# Substitutions in a minibinder against a Streptomyces hemerythrin domain protein

A proline in a target loop, surrounded by side chains from two binder helices, is the landmark of this site. The target is a hemerythrin domain-containing protein from an unclassified Streptomyces, and the binder is a 90-residue minibinder.

Target sequence: MRNPELRYDFTMMYVMHDALRRELGHMSALVARTDVDPREVFRTAPGWQLFKDTLHVHHSAEDVALWPGIREAVAGKPELLAVLDAMEDEHAGIDPALDAVDAAVAAGGPDDGALAAAVAQLAEGLAAHLGHEEDEGLPIVDAHATPEVMQQFGLEHGKGIGPDVSRVLPWLLEGAADSDVETTLRPLPEPVRAQYAAAWTTAFAALDRWGAPAS

Starting design: DDVEEILKKIKKIIKALREELEEDPDEEEVEDIKKVAEFLSLVLEFLFENSGDGDEEQEEEIRELRKEVDEILELLVRHLFFKPPPKDDN

Modelled complex:
Amino acid sequence: MRNPELRYDFTMMYVMHDALRRELGHMSALVARTDVDPREVFRTAPGWQLFKDTLHVHHSAEDVALWPGIREAVAGKPELLAVLDAMEDEHAGIDPALDAVDAAVAAGGPDDGALAAAVAQLAEGLAAHLGHEEDEGLPIVDAHATPEVMQQFGLEHGKGIGPDVSRVLPWLLEGAADSDVETTLRPLPEPVRAQYAAAWTTAFAALDRWGAPAS
Amino acid sequence: DDVEEILKKIKKIIKALREELEEDPDEEEVEDIKKVAEFLSLVLEFLFENSGDGDEEQEEEIRELRKEVDEILELLVRHLFFKPPPKDDN
Repeated sequence: MRNPELRYDFTMMYVMHDALRRELGHMSALVARTDVDPREVFRTAPGWQLFKDTLHVHHSAEDVALWPGIREAVAGKPELLAVLDAMEDEHAGIDPALDAVDAAVAAGGPDDGALAAAVAQLAEGLAAHLGHEEDEGLPIVDAHATPEVMQQFGLEHGKGIGPDVSRVLPWLLEGAADSDVETTLRPLPEPVRAQYAAAWTTAFAALDRWGAPAS
Repeated sequence: DDVEEILKKIKKIIKALREELEEDPDEEEVEDIKKVAEFLSLVLEFLFENSGDGDEEQEEEIRELRKEVDEILELLVRHLFFKPPPKDDN
């Protein structure tokens, strides 16, 4: 739930978190299908790698720029430091969950349910972390981050995305509310906004990132 | 001819913009780069739409420069994206 009392507009944080939740939903649906081998879809379709890349970029930017930039401001407040410690610990806990999915995808032999179990653990852990960050992390950011820290966080996040903005931007905004799409696009150059509307959303929709059912 | 002189100037400006982007520009500098890149995009669009009388080499040069400006515009997205603005805009 978004907190309307915050000073900063955290639209981009919620949009990113909602995109991650959306993809977890797709993964959960995929591992329940019987018309395909889910491991083959994880191996060959672009959805899993795109999810891992964007998650890594997001968490890395937070760990490199956001949390360290605030930690000094809250140094005398043990309860706030404990929340920041939890954010970093929760990020470190996601890596083994991602590795477990990769291991299940790579495993030979008959499907023994390992992929479904790994996806369930990833989904539970990440959803809990996203909620914890929104409920307790973002208020600390709002109260203690300077504009300079927020700028560095955005810069680290942007540098981590690489040159594939034509895929990442539609990935981020799929299913987002119209007001969130407008907020995200407004600062961008006009030719980029035009290309997004005219071409990038259509190309992304055609991507079949999780192996759509036949028909 | 006059179009080729314009294209040479655009090429120099593109090079300067790429160099500025590599030097970790601040927010004001990013906005300036954005305005220049947007202007170059408009100029190159005009030149492309008005190129059609059989100078295939010039048309290809315009197309290549449009691609380079598109790349600058995409790099600008990295600098402008995921920045939580203050909630209180008018």

That proline is target Pro189. All structures here are modelled, and every verdict on binding is a prediction drawn from them, not a measurement. Each candidate is compared with the working design, the best so far.

## V77G and P85A

Problem: Binder Val77, in helix 3, rests against target Val165 and Val192, while Pro85, in the binder's tail, pairs backbones with target Asp9. What do V77G and P85A do?

Solution: Predicted binding is far weaker, and both are discarded. No reliable pose emerges. Glycine may cost both nonpolar contact and helix stability, but the two effects are not separated.

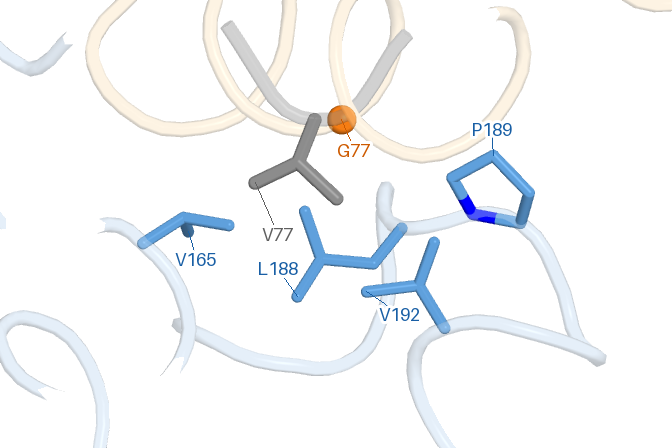
V77G, with the old side chain gray, the new residue orange, and target Val165, Leu188, Pro189 and Val192 blue. The close-ups each come from a single predicted structure, whose polar contacts are dashed; the text counts only contacts that most of the models share.

## L73W

Problem: Binder Leu73, in helix 3, lies against target Pro189 and Pro191. How does L73W fare?

Solution: It scores far below the working design, so leucine stays. The binder cannot be placed with confidence; tryptophan is probably too bulky for these rigid proline rings.

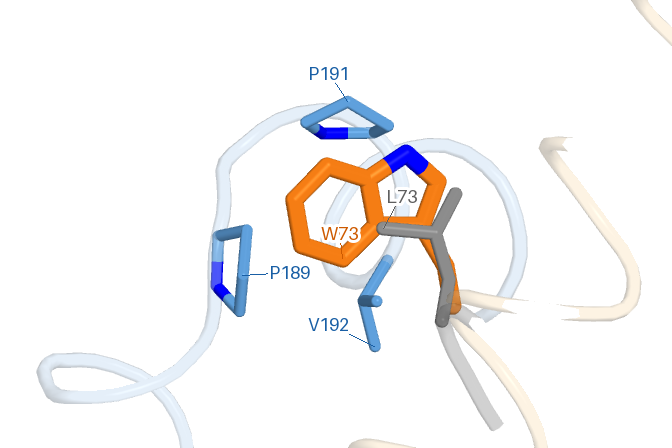
L73W beside target Pro189, Pro191 and Val192.

## E38F and F81H

Problem: Binder Glu38, in helix 2, touches target Pro189 and hydrogen-bonds to the Glu190 backbone. Binder Phe81, in helix 3, sits among target Met12, Ile161, Leu169, Leu172 and Thr184. What follows from E38F and F81H?

Solution: The modelled interaction gets much weaker, and neither is kept. The pose is uncertain. Phenylalanine cannot make glutamate's hydrogen bond, and histidine is polar for so greasy a pocket; either could be responsible.

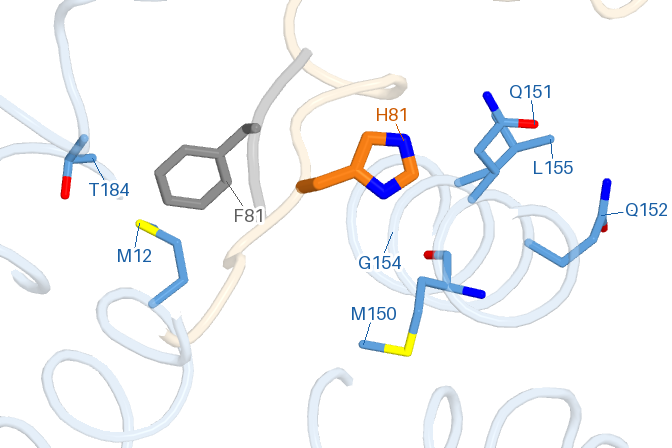
F81H laid onto the earlier design's pose, near target Met12, Met150, Gly154 and Thr184.

## D24N and E27D

Problem: Binder Asp24, in a loop, forms a salt bridge with target Lys159, and Glu27, in helix 2, grazes target Gln151. Do D24N and E27D matter?

Solution: The pair is predicted to be harmless, but is not adopted. Asp27 still grazes Gln151, while Asn24 loses the salt bridge, which therefore seems to contribute little.

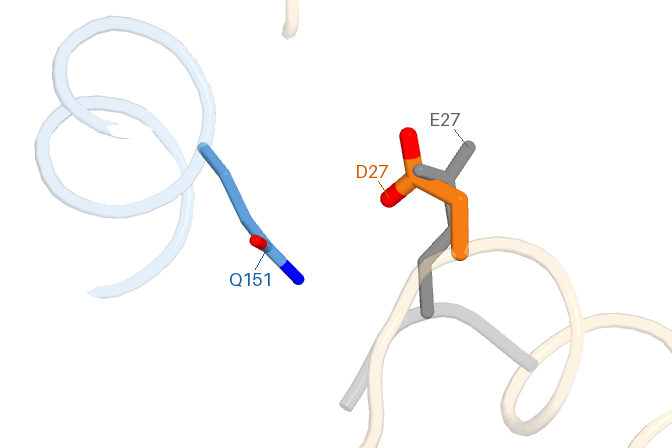
E27D beside target Gln151.

## K34M and H79T

Problem: Binder Lys34, in helix 2, hydrogen-bonds to the target's Pro187 backbone and leans on Pro189. Binder His79, in helix 3, brushes target Leu155. What comes of K34M and H79T?

Solution: Predicted binding is about the same, and the working design stands. Met34 loses the hydrogen bond but still meets Pro189, and Thr79 brushes Leu155. Methionine's nonpolar contact may offset the lost bond.

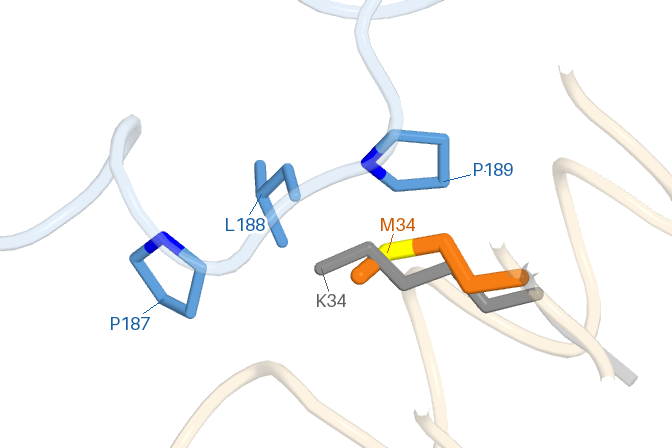
K34M beside target Pro187, Leu188 and Pro189.

## P84Y

Problem: Binder Pro84, in the tail, touches target Met150. What does P84Y change?

Solution: Predicted binding is stronger, and P84Y joins the working design. Tyr84 reaches target Phe10, Met12, Met13, Met150, Phe153 and Gly154. Binder Phe82 trades target Met13, Met16 and Phe153 for Gly154, Gly158 and Ile161. The added ring likely fills hydrophobic space that proline cannot, letting the two aromatics cover more surface.

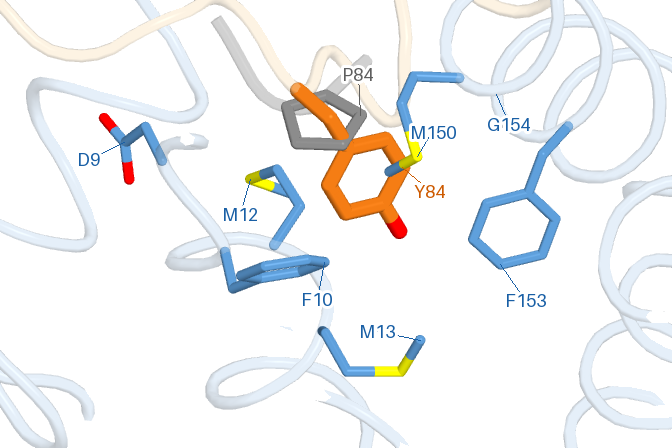
P84Y among target Phe10, Met12, Met13, Met150 and Phe153.

## H79R and K83G

Problem: Binder His79 now rests on target Leu155, while Lys83, in the tail, only skims target Asp9 and Met12. How do H79R and K83G compare?

Solution: The candidate scores above the working design, and both substitutions are carried forward. The new residues keep the same partners, but binder Arg78 gains contact with target Ile161, including a hydrogen bond to its backbone, while binder Val77 and Leu80 leave target Leu188. Glycine may ease the turn between Phe82 and Tyr84, though neither substitution can be credited alone.

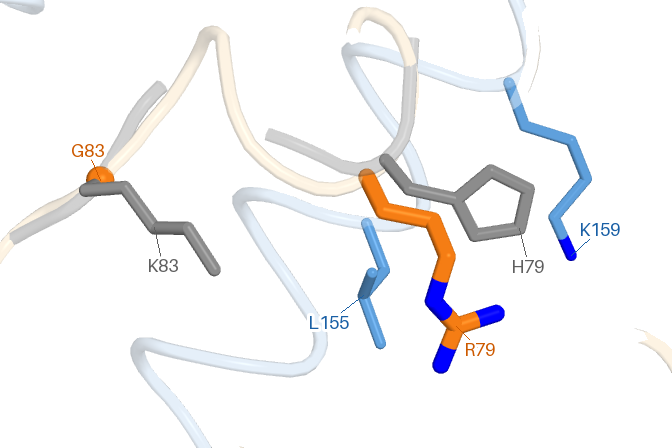
H79R and K83G, with target Leu155 and Lys159.

## E74L and R78E

Problem: In helix 3, binder Glu74 touches target Val165, and Arg78 hydrogen-bonds to the target backbone at Gly158, Ile161 and Gly162. What happens with E74L and R78E?

Solution: The modelled interaction holds roughly steady, and neither is retained. Leu74 hardly reaches Val165. Glu78 loses the hydrogen bonds and lies against target Gly158 and Lys159, whose positive charge may compensate.

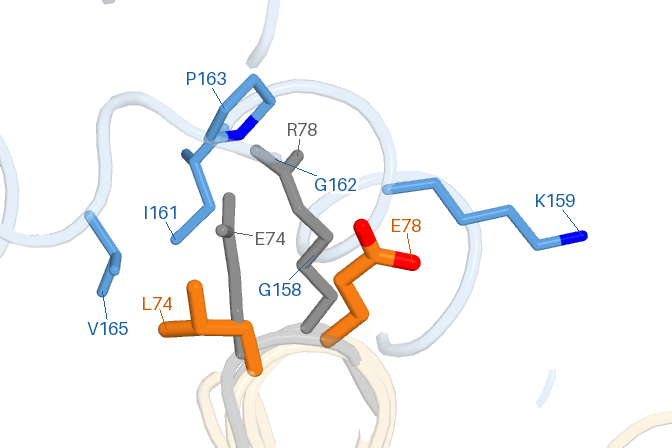
R78E and E74L near target Gly158, Lys159, Ile161, Gly162 and Val165.

## L76Y and P86K

Problem: Binder Leu76, in helix 3, meets target Pro189, and Pro86, in the tail, meets target Tyr8. Where do L76Y and P86K lead?

Solution: Together they are predicted to be very harmful, and both are dropped. Each keeps its partner, but Lys86 approaches the like charge of target Arg7. Binder Lys34 and Arg78 lose their hydrogen bonds to target Pro187 and Ile161, respectively. Tyrosine's bulk may shift the helices, or charge repulsion may interfere.

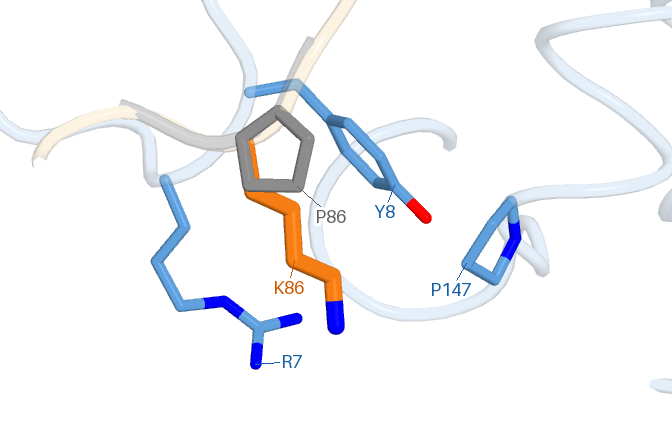
P86K with target Arg7, Tyr8 and Pro147.

## E27P

Problem: Binder Glu27 has no lasting target contact in the working design. What is the effect of E27P?

Solution: It scores about level and is not taken up. Pro27 touches target Gln151. Proline is probably tolerated because it sits at the start of helix 2, where it disturbs little backbone bonding.

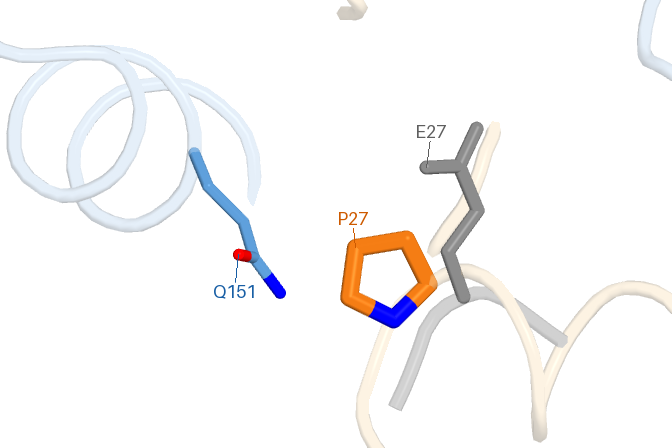
E27P beside target Gln151.

## K34Q

Problem: Binder Lys34 still bonds to the target's Pro187 backbone and touches Pro189. How does K34Q do?

Solution: Predicted binding is weaker, so lysine remains. Gln34 keeps the Pro189 contact without the hydrogen bond. Methionine also loses that bond, in an earlier paired candidate with no net cost, so the bond alone is an incomplete explanation. Perhaps glutamine offers neither lysine's charged reach nor methionine's nonpolar surface.

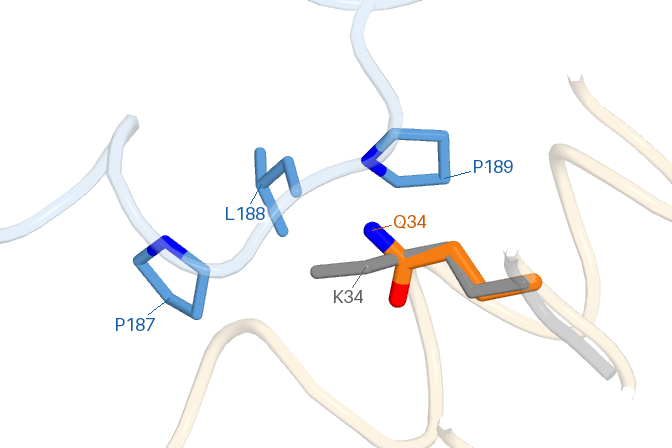
K34Q beside target Pro187, Leu188 and Pro189.

## K8A and R78E

Problem: Binder Lys8, in helix 1, has no regular target partner, whereas Arg78 bonds to the backbone of target Gly158, Ile161 and Gly162. What do K8A and R78E bring?

Solution: Predicted binding hardly moves, and the working design is unchanged. Ala8 stays off the interface, which likely explains its tolerance. Glu78 again settles against target Gly158 and Lys159.

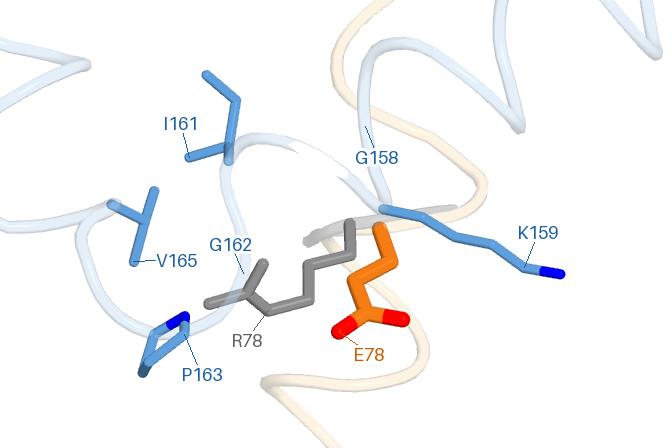
R78E near target Gly158, Lys159, Ile161 and Gly162.

## P85N

Problem: Binder Pro85 rests on target Asp9 and shares a backbone hydrogen bond with it. Does P85N make a difference?

Solution: It is predicted to be harmless, though proline stays. Asn85 keeps the backbone bond and loses the packing, suggesting that the main chain matters most here. This casts suspicion on V77G in the first candidate, although P85A is untested alone.

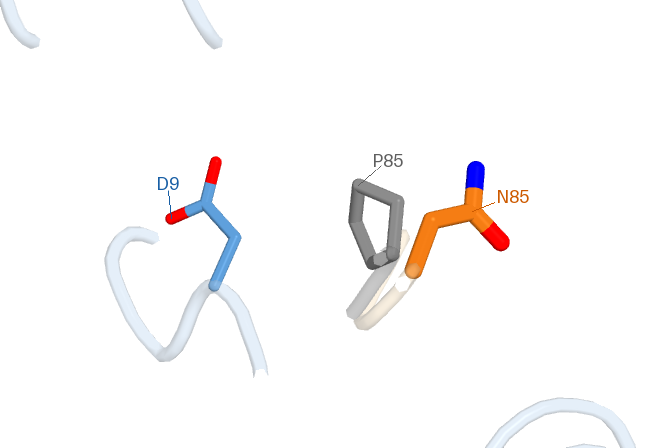
P85N beside target Asp9.

## R78E

Problem: Besides its hydrogen bonds, binder Arg78 lies along target Gly158 and Ile161. What does R78E do by itself?

Solution: The modelled interaction is about as strong as before, and arginine is kept. Glu78 touches target Gly158, Lys159 and Gly162, while binder Phe81 gains target Val165 and Val168. Arginine's hydrogen bonds thus appear replaceable.

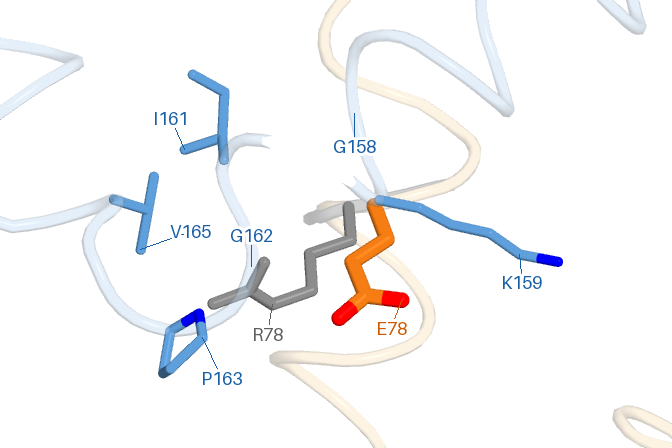
R78E with target Gly158, Lys159, Gly162 and Val165.

## V69L and P86K

Problem: Binder Val69, in helix 3, makes no consistent target contact, and Pro86 sits against target Tyr8. How do V69L and P86K turn out?

Solution: The candidate scores about even with the working design and is set aside. Leu69 stays off the interface, and Lys86 again touches Tyr8 close to target Arg7. That charge pairing seems tolerable, making L76Y the likelier cause of the earlier large loss.

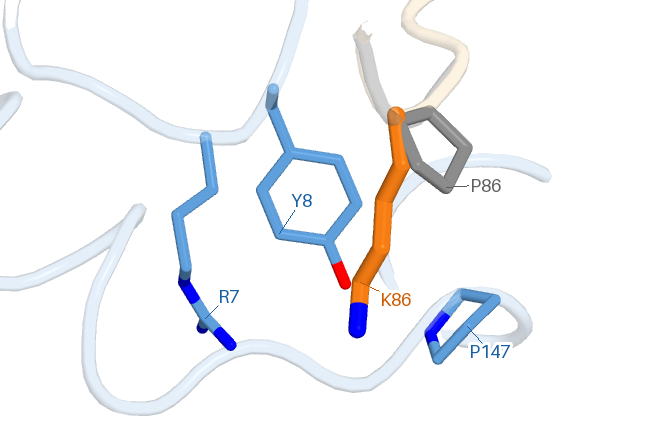
P86K near target Arg7, Tyr8 and Pro147.

## What does this target want from a binder?

The best design carries H79R, K83G and P84Y. Its predicted binding is far stronger than the starting design's, and its interface is modelled with confidence.

Final design: DDVEEILKKIKKIIKALREELEEDPDEEEVEDIKKVAEFLSLVLEFLFENSGDGDEEQEEEIRELRKEVDEILELLVRRLFFGYPPKDDN

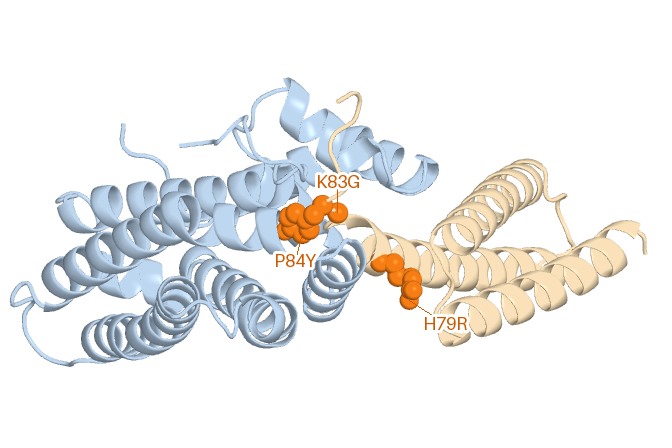
The final complex, with the target pale blue, the binder pale orange, and H79R, K83G and P84Y as orange spheres.

The predictions favor aromatic rings at binder positions 81, 82 and 84, spread over the hydrophobic surface around target Met12. Tyr84 has the clearest support, while Arg79 and Gly83 are favored as a pair. The tail runs along target Arg7 to Asp9, with backbone hydrogen bonds from binder positions 85 and 87.

Around target Pro189 and Val192, the models favor modest aliphatic side chains at binder Leu73, Leu76 and Val77, with Lys34 and Glu38 reaching the target backbone. Binder positions 24, 27, 78, 85 and 86 appear more forgiving.

The predictions argue against tryptophan at binder position 73 and glutamine at 34. Less certainly, because the evidence comes from paired substitutions, they also disfavor tyrosine at 76, glycine at 77, and the combination of Phe38 with His81.